Engineer: The target is a LysR family transcriptional regulator from Pseudomonadota, possibly just one domain of it: MNLDPRQTEAFRFVIKTGSFEQAAAQLHLTPPAISQRVRALESALGSALVVRSRPCRATATGQHLLHTSSVRGCSNPT

The starting antibody Fv is: VH: QVQLQQPGAEVVKPGASVRLSCKASGYTFTSSTMNWVKQRPGQGLEWIGNILLRFNAANHNEKFKSKATLTADTSSSTAYMQLSSLTSDDSAVYYCARKLLFQNYFDYWGQGTTLTVSS VL: DVQMTQSPASLSVSVGETVTITCRASENVYNYLAWYQQKQGKSPQLLVYAASNLAAGVPSRFSGSGSGTQYSLKINSLQSEDFGSYYCQHLYNGHDTFGSGTKLEIK

Predicted structure:
Amino acid sequence: MNLDPRQTEAFRFVIKTGSFEQAAAQLHLTPPAISQRVRALESALGSALVVRSRPCRATATGQHLLHTSSVRGCSNPT
Amino acid sequence: QVQLQQPGAEVVKPGASVRLSCKASGYTFTSSTMNWVKQRPGQGLEWIGNILLRFNAANHNEKFKSKATLTADTSSSTAYMQLSSLTSDDSAVYYCARKLLFQNYFDYWGQGTTLTVSS
Amino acid sequence: DVQMTQSPASLSVSVGETVTITCRASENVYNYLAWYQQKQGKSPQLLVYAASNLAAGVPSRFSGSGSGTQYSLKINSLQSEDFGSYYCQHLYNGHDTFGSGTKLEIK
């Protein structure tokens, strides 16, 4: 599965900071640019990734993406 | 030779639950989402939700979040939708439809299951 | 949620006429928009994807257009086999919402 690294980075920062505005600030992008990257990733997967609460939280699909990159070394690769 | 197989009809009583199935063949099941669509007699199409089969992760239209539970068995290439607390408003045709990853349309549809909720 | 408003709800036309069906989204869907035809008693079938691309086997008398929040399906020189229901759908944000539908009746 070949995801766009700019889109996955935008998603991870939205979840890390809990805010589209803070993610945009940290990535030196506008909030609409971050929103568009996250929306494009959601469209590519056919699944929502962000629960738009305060703070923003990952959906079940979003959790899978985060755990693939955030939690390593604890599982055998297969 | 892509096929999505659904039972033709289900009859159930109000208050019960039902599990509708959609068996896929002729492609890599986990390279897709399986989508569920409701159509009441003489009415339009309503997207219920989908399941991203690579992660076995469900995503719902908010209207259906408490009504429908979406699951799959990747070993049998079968998607399931369970509908709970059935009422006459749930009487409809229910379609499954495939959407490949990175594509933004439903390319194959099941023939639909006609669900009748009858006292 | 992105809401899809489709018009007209129904249309009665003669063979040979040209029809246009419109679909408005409550926000920009960036051409992640599809059109489907549903003949009576059958499953829907894809006509157009990405706003303007014809699906394989779809006659060239069908065309999709639009961008942003407004999209259209046009049928030139309508044939008797074109009657049925037509639906737009956005697939923008992982919620794949349909328009309310247009019933096309041949007079």

Where does it sit?

Analyst: On a patch formed by the target's N-terminus, the helix ending at Leu45, the loop from Gly46 to Ala48, and the helix carrying Thr61. All structures and binding changes here are computed, not measured. HC and LC mark the antibody's heavy and light chains, each numbered sequentially. The template is the best design so far, and each variant is compared with it.

Engineer: Give me a call on HC threonine 33 to serine, in CDR-H1: keep, cut, or indifferent?

Analyst: Cut; predicted binding worsens sharply. HC Thr33 rests against target Gly46, and with serine no reliable binding pose emerges. Glycine has no side chain, so threonine's methyl group may be needed to fill the space beside it.

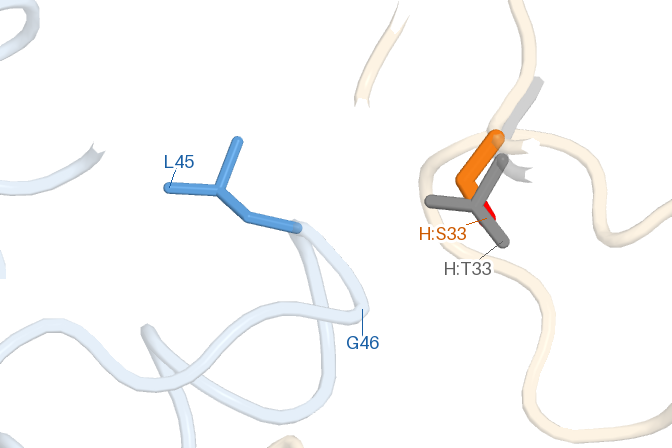
HC threonine 33 to serine beside Leu45 and Gly46, with the old side chain gray, the new one orange and target residues blue. The close-ups each come from a single predicted structure, whose polar contacts are dashed; the description keeps to bonds found in a majority of the models.

Engineer: Does the LC tyrosine 92 to histidine variant lose affinity for the target?

Analyst: Yes, a large loss is predicted. In CDR-L3, LC Tyr92 lies against target Arg39, and its backbone hydrogen-bonds to target Ser43. The histidine variant has no dependable pose. A smaller, more polar ring is probably a poorer partner for arginine.

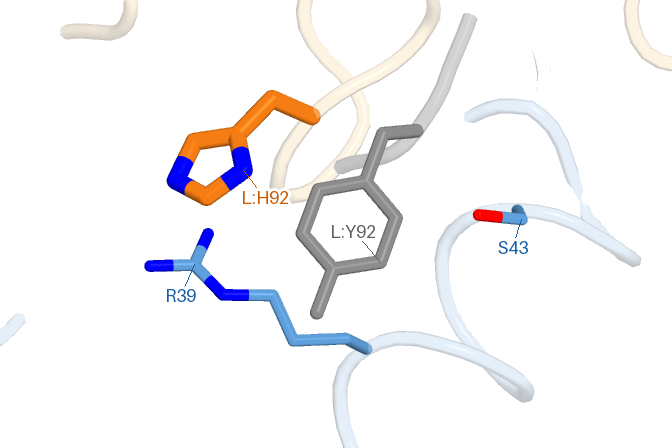
LC tyrosine 92 to histidine, overlaid on the template's pose, with target Arg39 and Ser43.

Engineer: Is HC phenylalanine 102 to valine predicted to improve on the template?

Analyst: No, it is a big step backward. HC Phe102, in CDR-H3, nestles among target Met1, Leu3 and Ala44, with a backbone-to-backbone hydrogen bond to Ala44. Valine leaves the pose uncertain, plausibly because it is too short to span that hydrophobic patch.

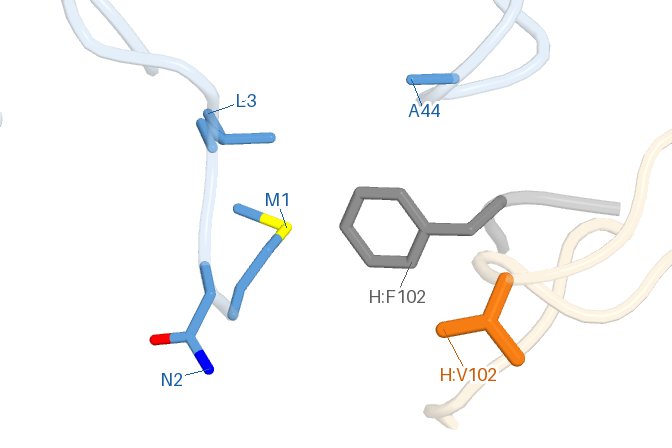
HC phenylalanine 102 to valine, overlaid on the template's pose, with target Met1, Asn2, Leu3 and Ala44.

Engineer: What's the verdict on HC leucine 52 to tyrosine, in CDR-H2?

Analyst: Unfavourable, with much weaker predicted binding. HC Leu52 only grazes target Leu45, Ser47 and Thr61, yet the tyrosine variant finds no convincing pose. The gap may be too tight for a ring.

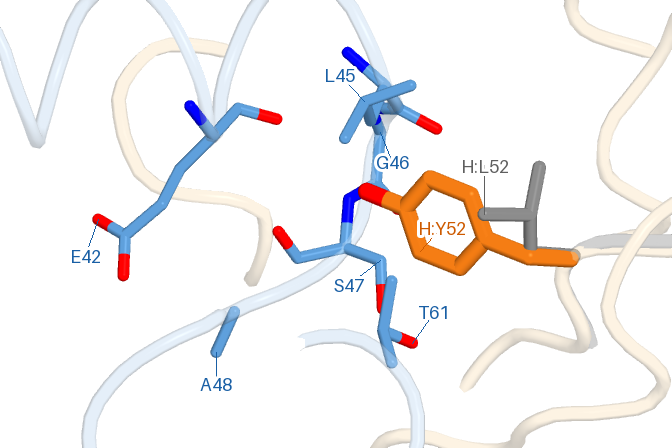
HC leucine 52 to tyrosine, overlaid on the template's pose, near target Leu45, Ser47 and Thr61.

Engineer: What's LC leucine 91 to tryptophan likely to do to binding?

Analyst: Likely diminish it greatly, by prediction. LC Leu91, in CDR-L3, just brushes target Ser43. With tryptophan the complex cannot be placed confidently, which suggests the bulky indole crowds the helix or neighbouring antibody loops.

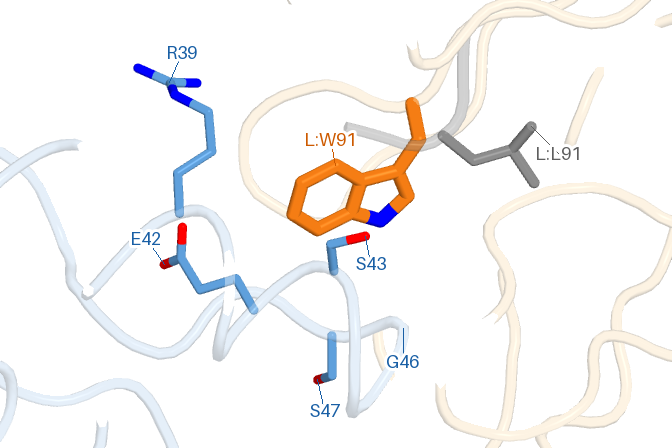
LC leucine 91 to tryptophan near target Arg39, Glu42 and Ser43.

Engineer: Keep, cut, or indifferent on HC arginine 54 to isoleucine?

Analyst: Indifferent; predicted binding is flat. Either side chain leans on target Met1 from CDR-H2, so the contact seems to need only a hydrocarbon surface. The LC Leu91 backbone gains a hydrogen bond to target Ser43, to no clear benefit. The template is still the starting design.

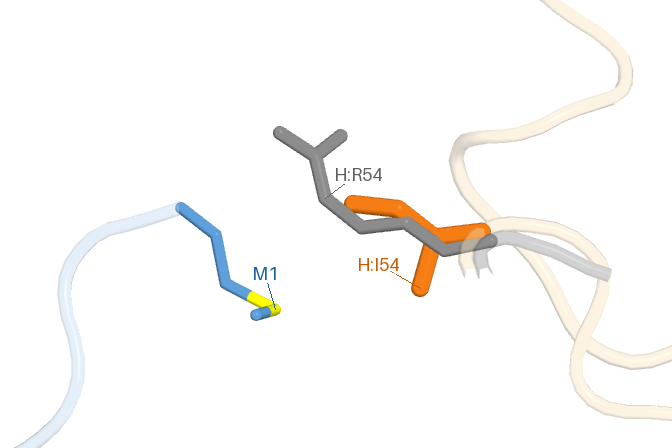
HC arginine 54 to isoleucine beside target Met1.

Engineer: Does the HC leucine 52 to asparagine variant lose affinity?

Analyst: Yes, modelled affinity falls. Asparagine replaces leucine's light touch with hydrogen bonds to target Ser47 and the Leu45 backbone, while LC Asn93 loses contact with target Arg39. Those bonds may not repay the cost of stripping water from an amide. Taken with the tyrosine result, the position seems to prefer a medium-sized nonpolar side chain.

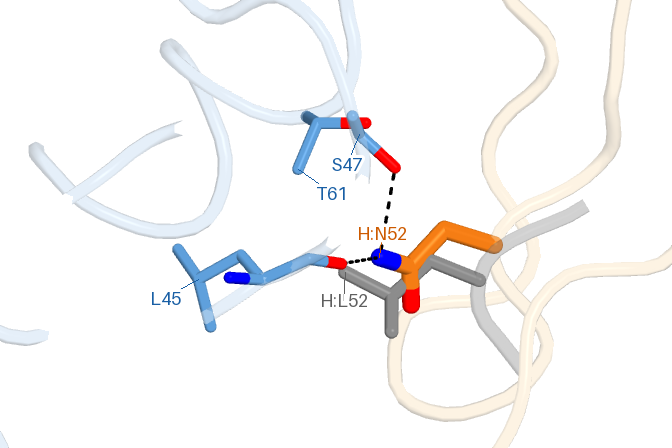
HC leucine 52 to asparagine with target Leu45, Ser47 and Thr61.

Engineer: Is HC asparagine 59 to aspartate expected to be an improvement?

Analyst: No, a predicted step backward. HC Asn59, in CDR-H2, skims target Gly46, Ser47 and Ala48; aspartate skims only the last two. HC Lys99 gains contact with target Gly46, but HC Phe102 loses target Met1 and LC Asn93 loses target Arg39. A charged group that cannot donate hydrogen bonds may suit this loop's backbone poorly.

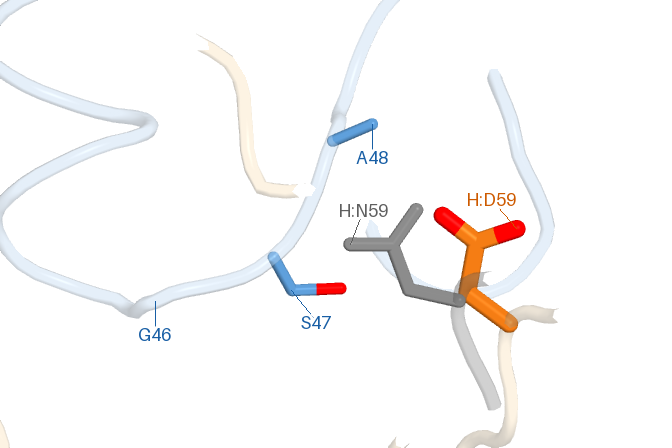
HC asparagine 59 to aspartate near target Gly46, Ser47 and Ala48.

Engineer: And the verdict on HC lysine 99 to valine, in CDR-H3?

Analyst: Strongly unfavourable for predicted binding. HC Lys99 makes only glancing contact with target Ser43 and Gly46, but valine yields no trustworthy pose. Such faint contacts don't explain the drop. Lysine might support the loop's shape, or complement the partial negative charge at the end of the target helix.

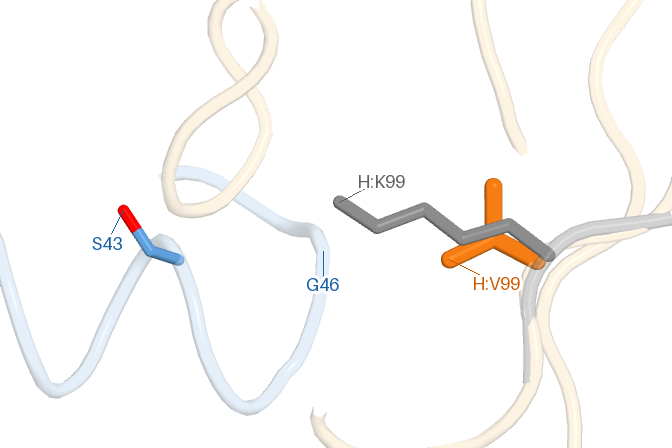
HC lysine 99 to valine, overlaid on the template's pose, with target Ser43 and Gly46.

Engineer: What's HC alanine 57 to threonine likely to do?

Analyst: Likely enhance binding, the prediction says. HC Ala57, in CDR-H2, touches target Thr61. Threonine keeps that contact, adds a hydrogen bond to it, and reaches target Ala60. The LC Leu91 backbone also bonds to target Ser43. A methyl and a hydroxyl appear to match this small, partly polar surface. The variant becomes the template.

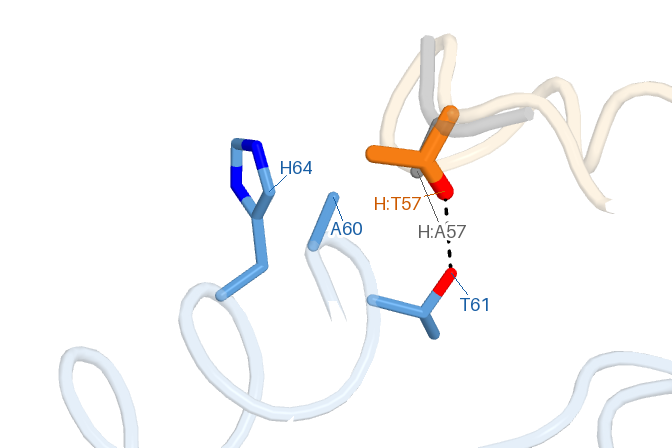
HC alanine 57 to threonine with target Ala60, Thr61 and His64.

Engineer: Your call on LC asparagine 93 to glycine, in CDR-L3: keep, cut, or indifferent?

Analyst: Keep; predicted binding improves. LC Asn93 rests on target Arg39. Glycine gives that up, and its backbone hydrogen-bonds to target Ser43 as LC Tyr92 loses its own bond there. HC Asn59 now settles against target Ser47 and bonds to the Ala48 backbone. Removing the side chain may let the antibody seat more closely. This edit joins HC Thr57 in the template.

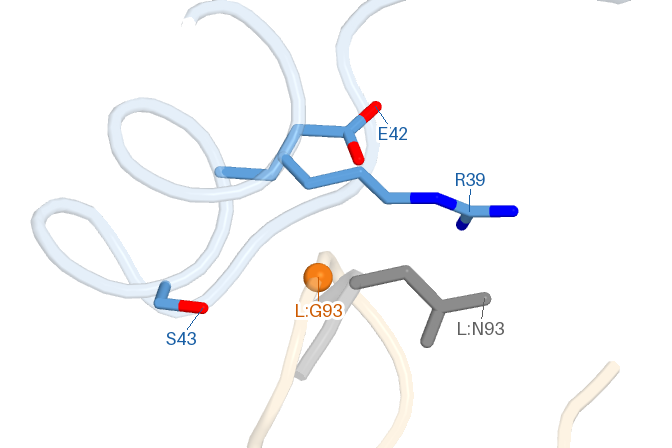
LC asparagine 93 to glycine with target Arg39, Glu42 and Ser43.

Engineer: Does the HC phenylalanine 55 to tyrosine variant lose affinity?

Analyst: No, predicted affinity is preserved. Both rings lie against target Thr61 and His64 from CDR-H2, and the hydroxyl adds no evident contact. The template keeps phenylalanine.

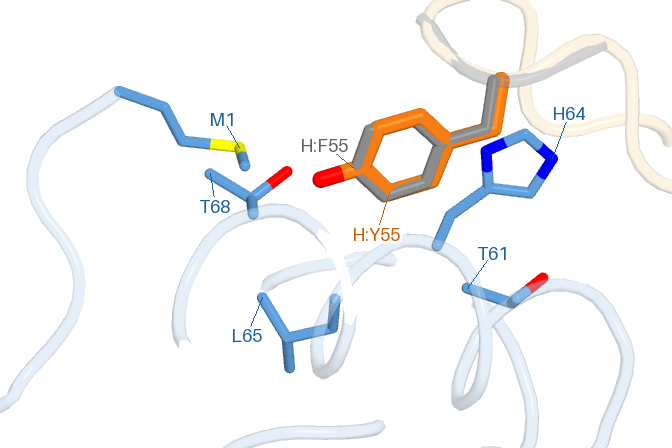
HC phenylalanine 55 to tyrosine near target Thr61, His64 and Leu65.

Engineer: Is HC asparagine 59 to tyrosine predicted to beat the template?

Analyst: No, it falls far behind. Tyrosine presses on target Ala48 but forfeits asparagine's hydrogen bond to that backbone and its contact with target Ser47. HC Phe55 gaining target Leu65 does not compensate. Considering aspartate too, a compact, neutral amide seems the best fit among those tried.

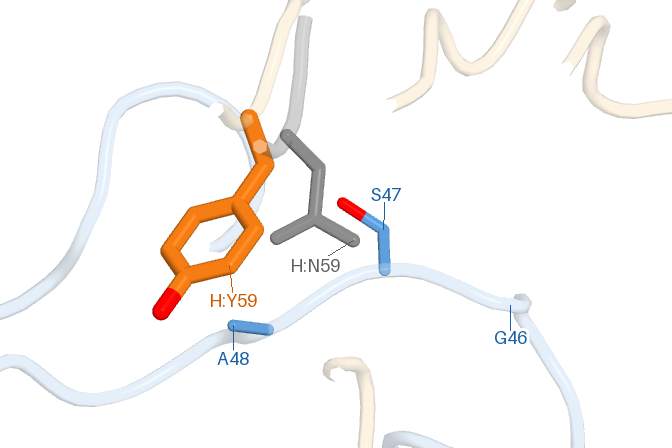
HC asparagine 59 to tyrosine with target Gly46, Ser47 and Ala48.

Engineer: What's the verdict on LC glycine 93 to leucine?

Analyst: Unfavourable, with weaker computed binding. The backbone bond to target Ser43 goes, and leucine merely brushes target Arg39, Glu42, Ala48 and Arg52. HC Asn59 loses its hold on target Ser47 and Ala48, while LC Tyr30 shifts from target Gln36 to Arg39. Like asparagine, leucine may obstruct the close fit that glycine allows.

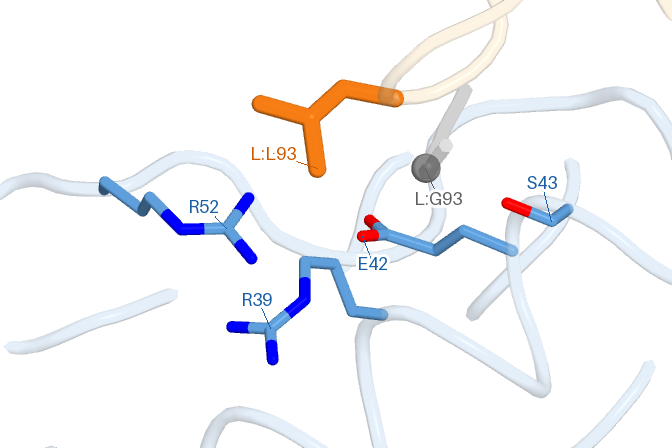
LC glycine 93 to leucine with target Arg39, Glu42, Ser43 and Arg52.

Engineer: On the current template, what's HC arginine 54 to isoleucine likely to do?

Analyst: Likely nothing to predicted binding. Isoleucine again takes over the contact with target Met1. HC Leu52 gains target Leu45 and HC Phe55 gains target Leu65, without a net advantage, so arginine stays.

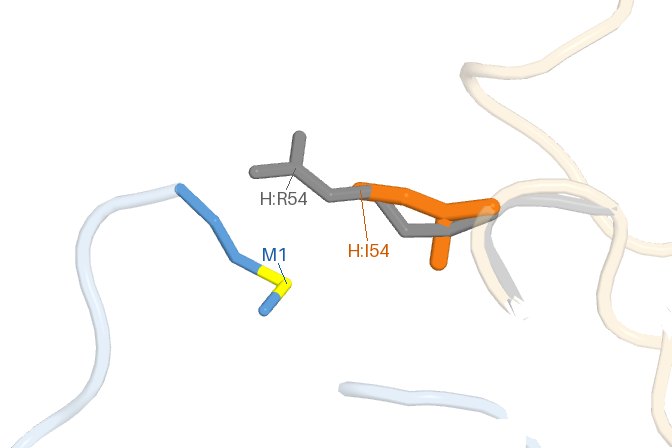
HC arginine 54 to isoleucine on the updated template, beside target Met1.

Engineer: Keep, cut, or indifferent on HC arginine 54 to lysine?

Analyst: Indifferent; modelled binding is level, and the edit is not adopted. Lysine also lies along target Met1. All three side chains offer an aliphatic stretch, and charge appears to matter little.

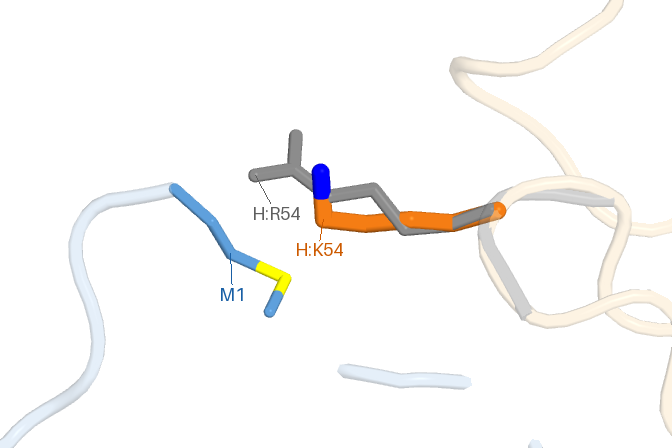
HC arginine 54 to lysine beside target Met1.

Engineer: Does the LC tyrosine 30 to threonine variant lose affinity?

Analyst: No, it is predicted to hold about steady. LC Tyr30, in CDR-L1, touches target Gln36, whereas threonine makes no lasting contact with the target. That peripheral contact apparently contributes little. The template is unchanged.

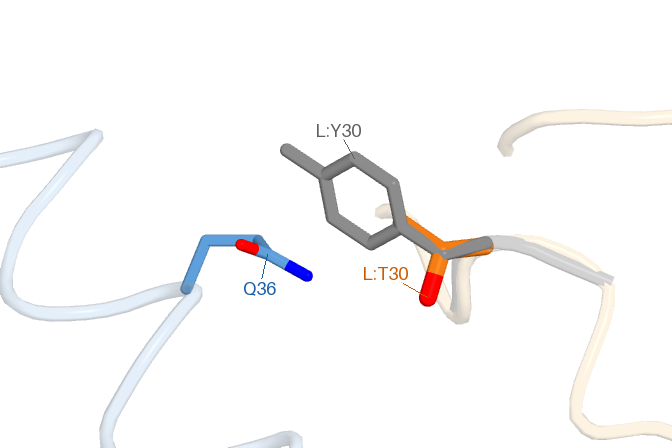
LC tyrosine 30 to threonine near target Gln36.

Engineer: Is HC phenylalanine 102 to tyrosine a predicted improvement?

Analyst: No, roughly equal, so phenylalanine stays. Tyrosine retains the packing on target Leu3 and Ala44 and the backbone bond to Ala44. It trades packing on target Met1 and Asn2 for a hydrogen bond to the Asn2 backbone, while HC Phe55 picks up target Met1 and Leu65. Set against valine, this suggests the ring is what matters.

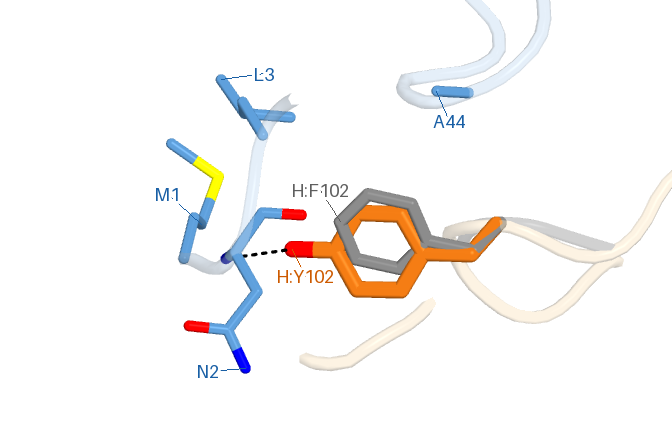
HC phenylalanine 102 to tyrosine with target Met1, Asn2, Leu3 and Ala44.

Engineer: Which design comes out best overall?

Analyst: The one carrying HC alanine 57 to threonine and LC asparagine 93 to glycine. Its predicted binding is far better than the start's, and its modelled interface is confident: VH: QVQLQQPGAEVVKPGASVRLSCKASGYTFTSSTMNWVKQRPGQGLEWIGNILLRFNTANHNEKFKSKATLTADTSSSTAYMQLSSLTSDDSAVYYCARKLLFQNYFDYWGQGTTLTVSS VL: DVQMTQSPASLSVSVGETVTITCRASENVYNYLAWYQQKQGKSPQLLVYAASNLAAGVPSRFSGSGSGTQYSLKINSLQSEDFGSYYCQHLYGGHDTFGSGTKLEIK

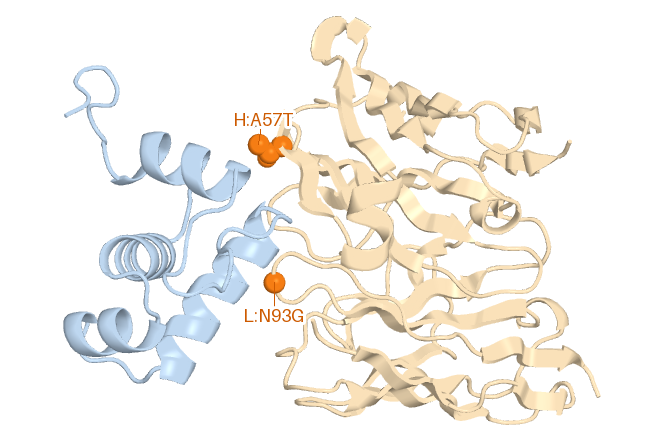
The whole final complex, with the target pale blue, the antibody pale orange and side chains that differ from the start as orange spheres.

Engineer: So what does this target want from a binder?

Analyst: The predictions favour a close fit around target Ser43 to Ala48. That means threonine at HC 33, leucine at HC 52, asparagine at HC 59, lysine at HC 99, leucine at LC 91, and glycine at LC 93, whose backbone can reach Ser43. On the flanks, they favour an aromatic ring at HC 102 over target Leu3 and Ala44, tyrosine at LC 92 against target Arg39, and threonine at HC 57 bonding to target Thr61. HC 54 and LC 30 tolerate the changes tried, and HC 55 accepts phenylalanine or tyrosine.

They disfavour large rings at HC 52, HC 59 and LC 91, smaller side chains at HC 33, HC 99, HC 102 and LC 92, an amide at HC 52, a negative charge at HC 59, and added bulk at LC 93.